# Shaping a nanobody against the toxin HigB-2

The target is the toxin HigB-2, in a sequence that may be one domain of it: MLFIETHIFTEDVKELLNDDEYREFQQFMADNPDWGDVIQNTGGLRKIRWAARGKGKRGGVRVIYYHKVTESQIRLLLIYKKGVQDDLSEGDKRQLRALTEGW

The starting binder is a nanobody, numbered, like the target, sequentially along the chain shown: QVQLVESGGGLVQPGGSLRLSCAASGFTSGLLTMYWVRQAPGKGPEWLSHMVTVLGLKKYTDSVKGRFTISRDNAKNTLYLQMNSLKPDDTAVYYCVAYVENPFGPYYWGQGTQVTVSS

Every structure and effect described here was computed by a structure prediction model, not measured, and real binding may differ.

## The CDR3 loop and the middle of CDR2

The first mutant carried F104P, in the binder's CDR3. The mutation was expected to strengthen the complex with the target, by a plain margin. In the starting design, F104 packed against I4 of the target. P104 made no steady contact of its own, but nearby N102 of the binder now packed on the target's L99, while L32 in CDR1 lost its contact with T6. The gain therefore did not come from a new contact at position 104. Proline is more rigid than phenylalanine, and a stiffer loop may have helped, though the contacts don't prove it. F104P was kept and became part of the working design.

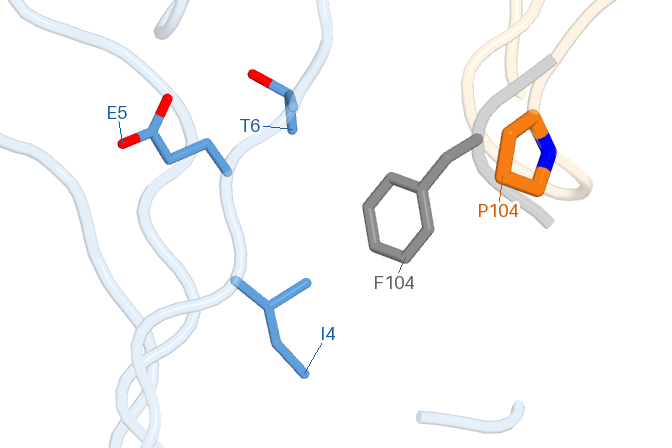
F104P in the binder's CDR3, with the old side chain in gray, the new one in orange and target residues I4, E5 and T6 in blue. These views use one predicted model apiece and draw its polar contacts as dashes; the description keeps to bonds found in a majority of the models.

The next mutant tested V52T, in CDR2. With T52 in place, predicted binding was about the same as for the working design. V52 had packed on I8, in a helix of the target; T52 only grazed I8 and L78, the latter on a neighboring strand. Threonine is close to valine in size but more polar, which probably explains why the exchange cost contact without costing much else. The mutation was not carried forward, and V52 stayed.

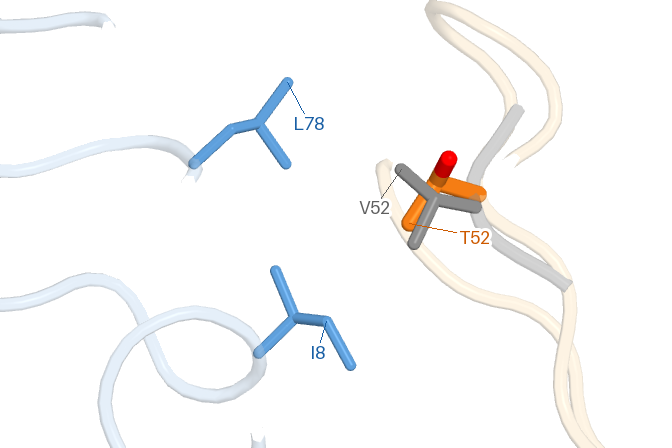
V52T in the binder's CDR2, beside target residues I8 and L78.

L55V came next, a CDR2 mutation that was predicted to weaken binding to the target. L55 had packed on Y80, in a target strand, and on L88, in the loop that follows. V55 held on to L88 and touched L78 and Q85, but lost Y80. Elsewhere, the binder's K59 no longer packed on the target's E15. Valine is shorter than leucine, so it likely filled this greasy spot less well. The working design kept L55.

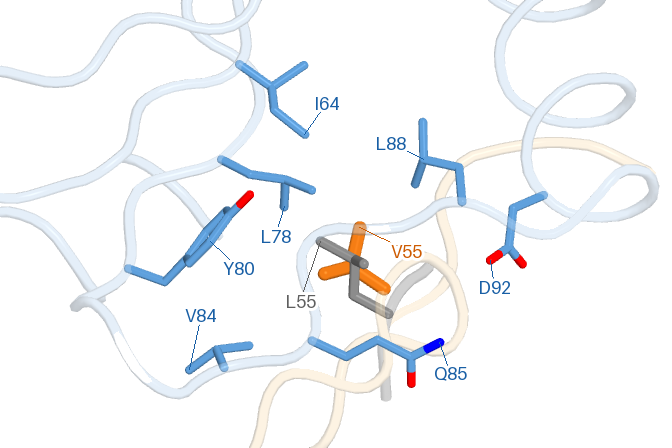
L55V in the binder's CDR2, with target residues I64, L78, Y80, V84, Q85, L88 and D92.

Back in CDR3, the following mutant carried Y99K, which swapped an aromatic ring for a long, positively charged chain. Predicted binding stayed level. Both Y99 and K99 packed on H7 of the target. Around them the contacts shifted: L57 gained L78 and the binder's E101 gained I8, while Y35 lost its hydrogen bond to E11 and Y107 its packing on H7. These gains and losses may roughly have offset one another. Y99 was retained.

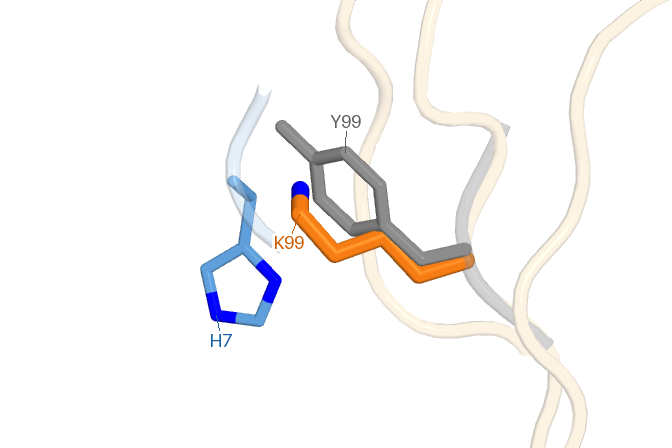
Y99K in the binder's CDR3, next to target residue H7.

N102S, also in CDR3, was expected to leave binding as it was. The side chain of N102 had packed on the target's L99 and hydrogen-bonded to the backbone of L99 and of the target's own E101. S102 kept only the packing on L99. Serine is smaller than asparagine and reaches less far, which may be why the hydrogen bonds went; their loss made no clear difference to the prediction. The working design went on with N102.

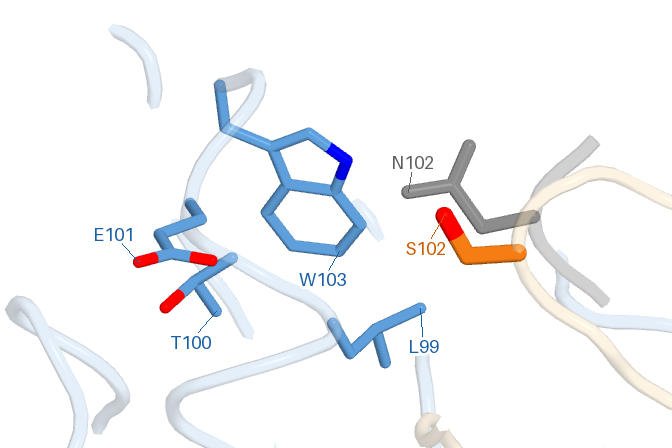
N102S in the binder's CDR3, with target residues L99, T100, E101 and W103.

## CDR1 and CDR2 against the target's C-terminal helix

The next mutation was S29L, in CDR1, facing the target helix that contains R94, Q95 and A98. It left the nanobody a stronger binder by prediction, again by a plain margin. S29 had packed only on A98; L29 packed on both A98 and R94. The likely reason is size and greasiness: leucine offers more nonpolar surface than serine, enough to cover A98 and the carbon-rich part of the arginine side chain. S29L joined F104P in the working design.

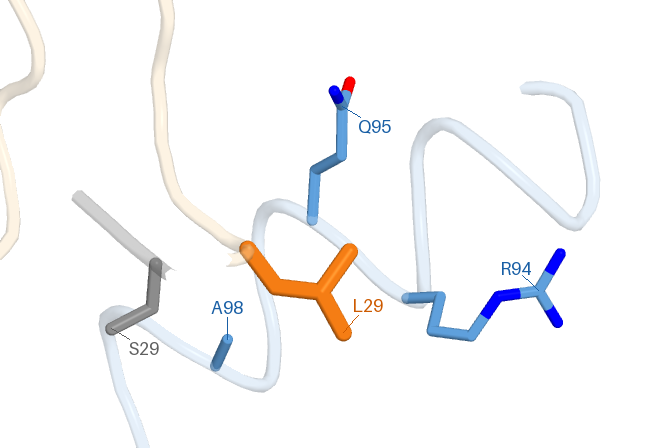
S29L in the binder's CDR1, with target residues R94, Q95 and A98.

V54P followed, in CDR2, and was expected to weaken the complex with the target. V54 had packed on L78, D92, Q95 and L96, bridging a strand and the helix. P54 kept all of these but Q95. Beyond the mutated position, T53 lost its hydrogen bond to Q95 and L31 its packing on T6, and a new hydrogen bond from Y35 to H7 did not make up for that in the prediction. Proline's rigid ring may have disturbed the loop around it. V54 was kept.

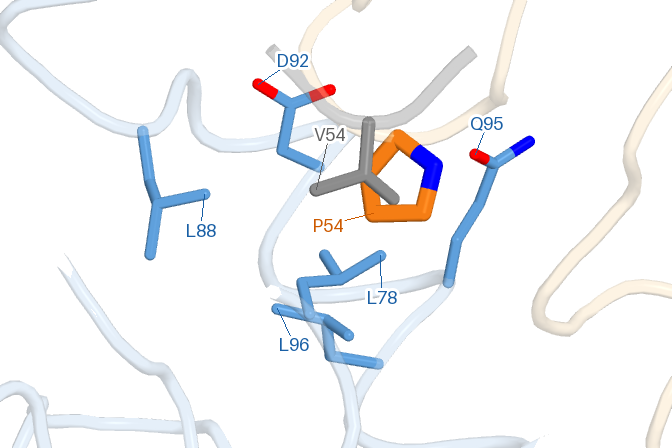
V54P in the binder's CDR2, with target residues L78, L88, D92, Q95 and L96.

One position earlier in CDR2, the next mutant carried T53N. With N53 in place, binding to the target was predicted to be stronger than for the working design, a plain improvement. Contacts at the position itself don't explain it: T53 had hydrogen-bonded to Q95, whereas N53 only brushed against D92 and Q95, and V54 stopped packing on Q95. The gains lay next door in CDR1, where the backbone of G30 now hydrogen-bonded to Q95 and Y35 hydrogen-bonded to H7. Those new bonds may account for the result. T53N was added to the working design.

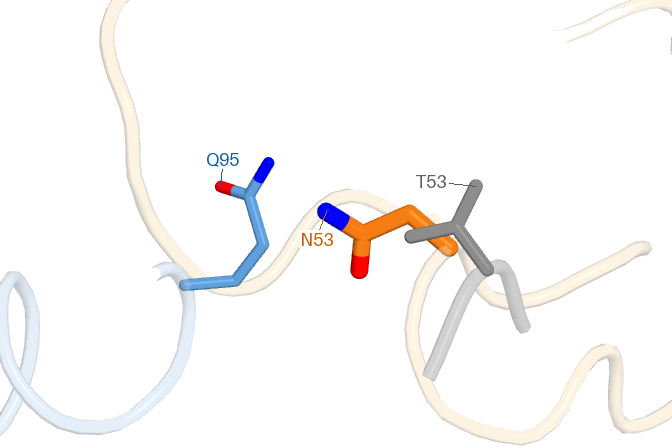
T53N in the binder's CDR2, beside target residue Q95.

The following mutant put a tyrosine in CDR1, L31Y, and this was predicted to weaken binding to the target by a large margin. L31 had packed on T6, L78 and L99, a mostly nonpolar patch. Y31 kept L78 and L99 and exchanged T6 for I8. N53 even gained packing on Q95, and N102 a side-chain hydrogen bond to the backbone of L99. The listed contacts therefore don't explain so large a drop; the bulkier, more polar tyrosine may simply have fitted the patch poorly. L31 remained.

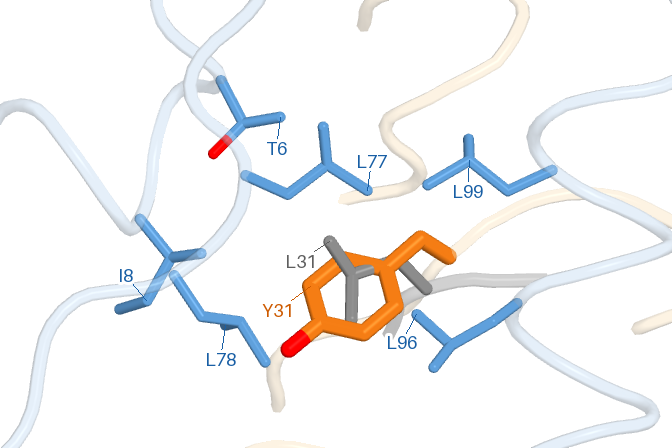
L31Y in the binder's CDR1, with target residues T6, I8, L77, L78, L96 and L99.

L31P was tried at the same position, and predicted binding fell plainly, though not as far as with tyrosine. P31 lost all three of leucine's contacts and only skimmed Q95. Its neighbor L32 turned to Q95 and L99, and V54 packed on Q95, but Y35 lost its hydrogen bond to H7 and K59 its packing on E15. Proline is smaller than leucine and more rigid, so it probably could not fill the same patch. The working design still had L31.

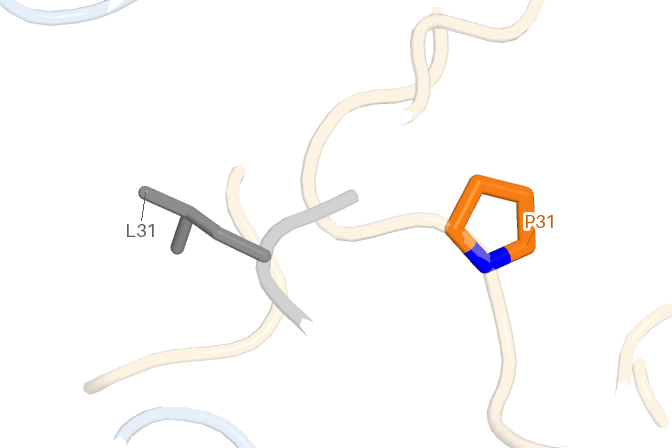
L31P in the binder's CDR1, with the old binder laid onto the new pose and no target residue close enough to be drawn.

Y35F removed a single hydroxyl group from CDR1, and was expected to weaken binding. Y35 had hydrogen-bonded to H7 and E11, both on the target's N-terminal helix, and had packed on E11. F35 kept no steady contact with the target, and a new hydrogen bond from the side chain of N102 to the backbone of L99 did not compensate in the prediction. Phenylalanine has the ring but cannot form the hydrogen bonds, which is the likeliest reason for the loss. Y35 was retained.

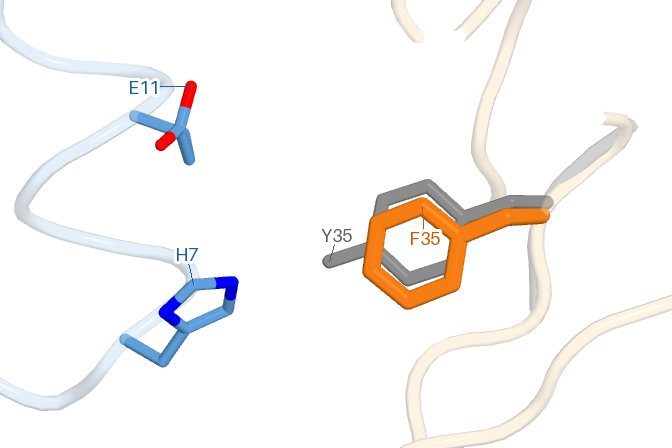
Y35F in the binder's CDR1, with target residues H7 and E11.

## The CDR2 tip, the acidic residue of CDR3 and the glycine of CDR1

Position 55 in CDR2 was then revisited with L55S, which left the nanobody a much weaker binder by prediction. In the working design, L55 packed on Y80 and L88 while its backbone hydrogen-bonded to D92. S55 lost all of that and merely grazed Q85. V54 gave up L78 and picked up Q95, and L29 gained A98. A small, polar serine is a poor substitute for leucine against a nonpolar surface, and the loss of the backbone bond may have added to the damage. L55 stayed.

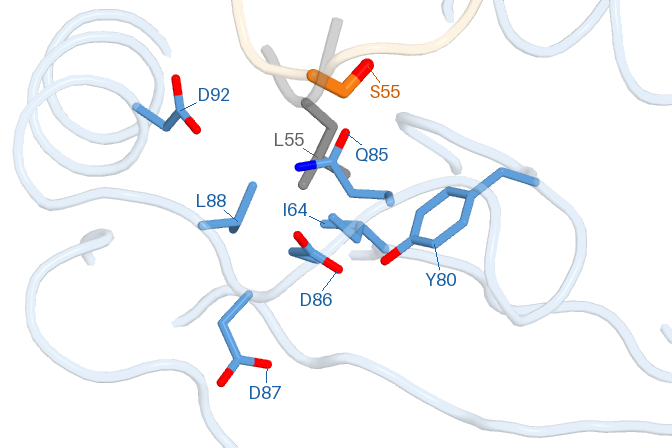
L55S in the binder's CDR2, with target residues I64, Y80, Q85, D86, D87, L88 and D92.

The next mutant carried V54F, beside it in CDR2. It was expected to weaken the complex with the target, and by a large margin. F54 still packed on D92 and L96 but lost L78, which V52 and L55 now touched instead. Around it, the backbone hydrogen bond from G30 to Q95, the packing of L31 on L99 and the hydrogen bond from Y35 to H7 all disappeared. Phenylalanine is much bulkier than valine, and probably pushed its surroundings out of place. V54 was kept.

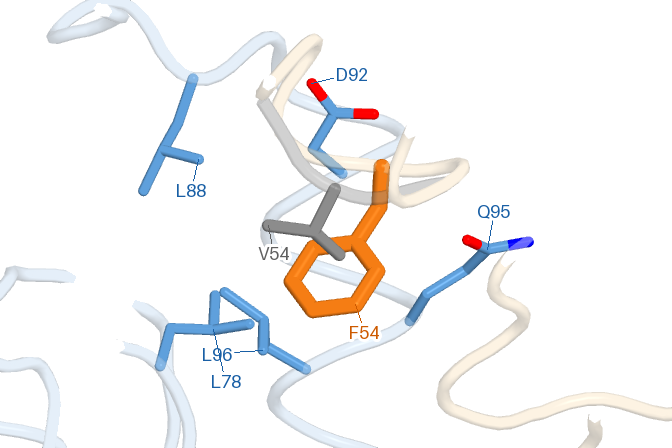
V54F in the binder's CDR2, with target residues L78, L88, D92, Q95 and L96.

In CDR3, E101K reversed a charge. With K101 in place, binding to the target was predicted to be far weaker than for the working design. The binder's E101 had packed on T6 and H7, and its side chain had hydrogen-bonded to the backbone of H7 and I8. K101 instead hydrogen-bonded to the backbone of A98 and packed on L99. L31 and N102 lost their packing on L99, and Y35 its packing on E11. A positive side chain evidently did not take over the acid's role here, perhaps because of its opposite charge. E101 stayed in place.

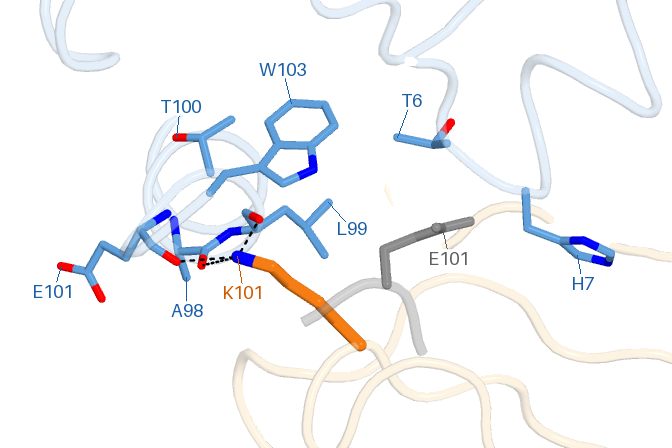
E101K in the binder's CDR3, with target residues T6, H7, A98, L99, T100, E101 and W103.

L55G, another CDR2 mutation, was predicted to weaken binding to the target, plainly but less severely than serine had. G55 lost the packing on Y80 and L88 yet kept the backbone hydrogen bond to D92. V52 gained L78, V54 exchanged L78 for Q95, and Y107 gained a hydrogen bond to E11, while Y35 lost its bond to H7. With no side chain, glycine could not fill the nonpolar spot, which likely explains the loss. L55 was retained again.

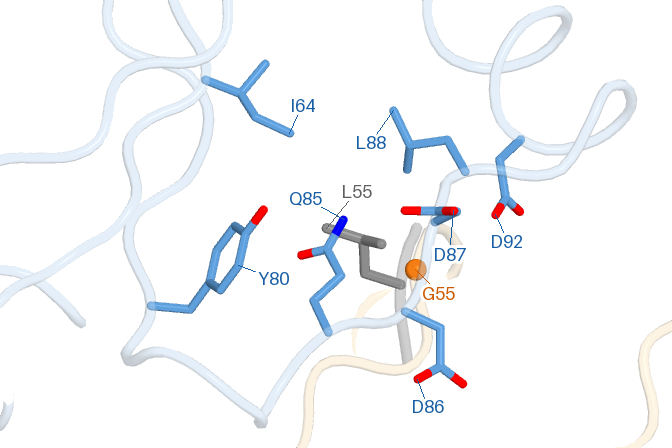
L55G in the binder's CDR2, with target residues I64, Y80, Q85, D86, D87, L88 and D92.

The mutant after that carried G30Y, in CDR1, and predicted binding fell by a large margin. The backbone of G30 had hydrogen-bonded to Q95; Y30 only grazed that residue. Going from no side chain to a large ring probably crowded the loop against the helix and cost it the bond. G30 was kept.

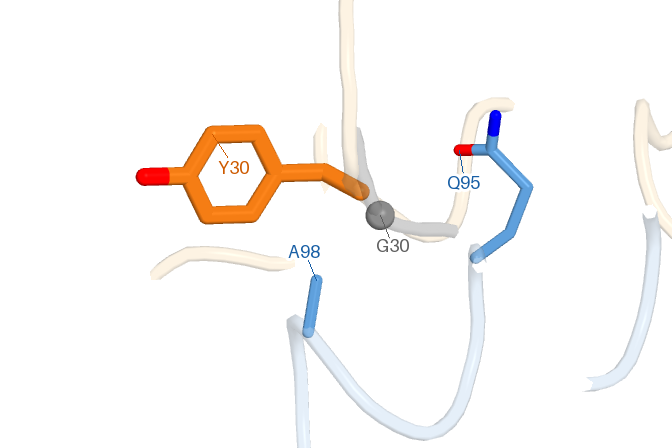
G30Y in the binder's CDR1, with target residues Q95 and A98.

The best design overall was thus the starting nanobody with S29L + T53N + F104P, predicted to bind far better than the start: QVQLVESGGGLVQPGGSLRLSCAASGFTLGLLTMYWVRQAPGKGPEWLSHMVNVLGLKKYTDSVKGRFTISRDNAKNTLYLQMNSLKPDDTAVYYCVAYVENPPGPYYWGQGTQVTVSS

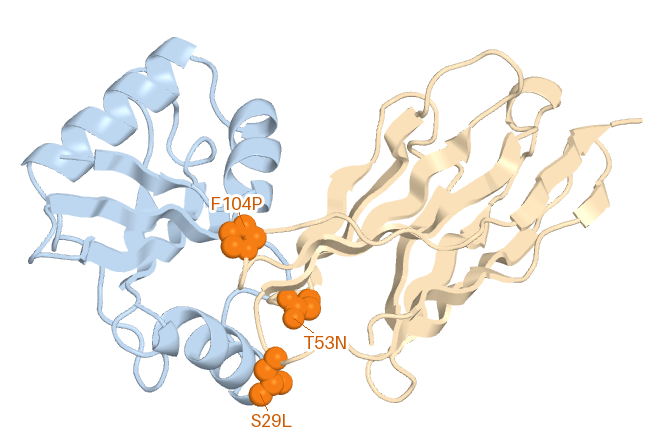
The whole final complex, with the target in pale blue, the binder in pale orange and the side chains that differ from the start as orange spheres.

## What this target wants from a binder

The predictions favor leucine at binder positions 31 and 55. L31 covers T6, L78 and L99; L55 covers Y80 and L88. Tyrosine and proline did worse at 31, and valine, serine and glycine at 55, so size and greasiness both seem to matter. Position 54 favors valine, with the stiffer proline and the bulkier phenylalanine both predicted to be worse.

The N-terminal helix appears to want polar partners: a tyrosine at 35, whose hydroxyl reaches H7 and E11, and an acid at 101, which bonds to the backbone of H7 and I8. Losing the hydroxyl or reversing the charge is best avoided.

Against the C-terminal helix, leucine at 29 looks better than serine, and glycine at 30 better than a bulky tyrosine. Asparagine at 53 and proline at 104 also helped in the predictions, but their own contacts don't show why. Positions 52, 99 and 102 tolerated the one change tried at each, so they look like freer places to vary.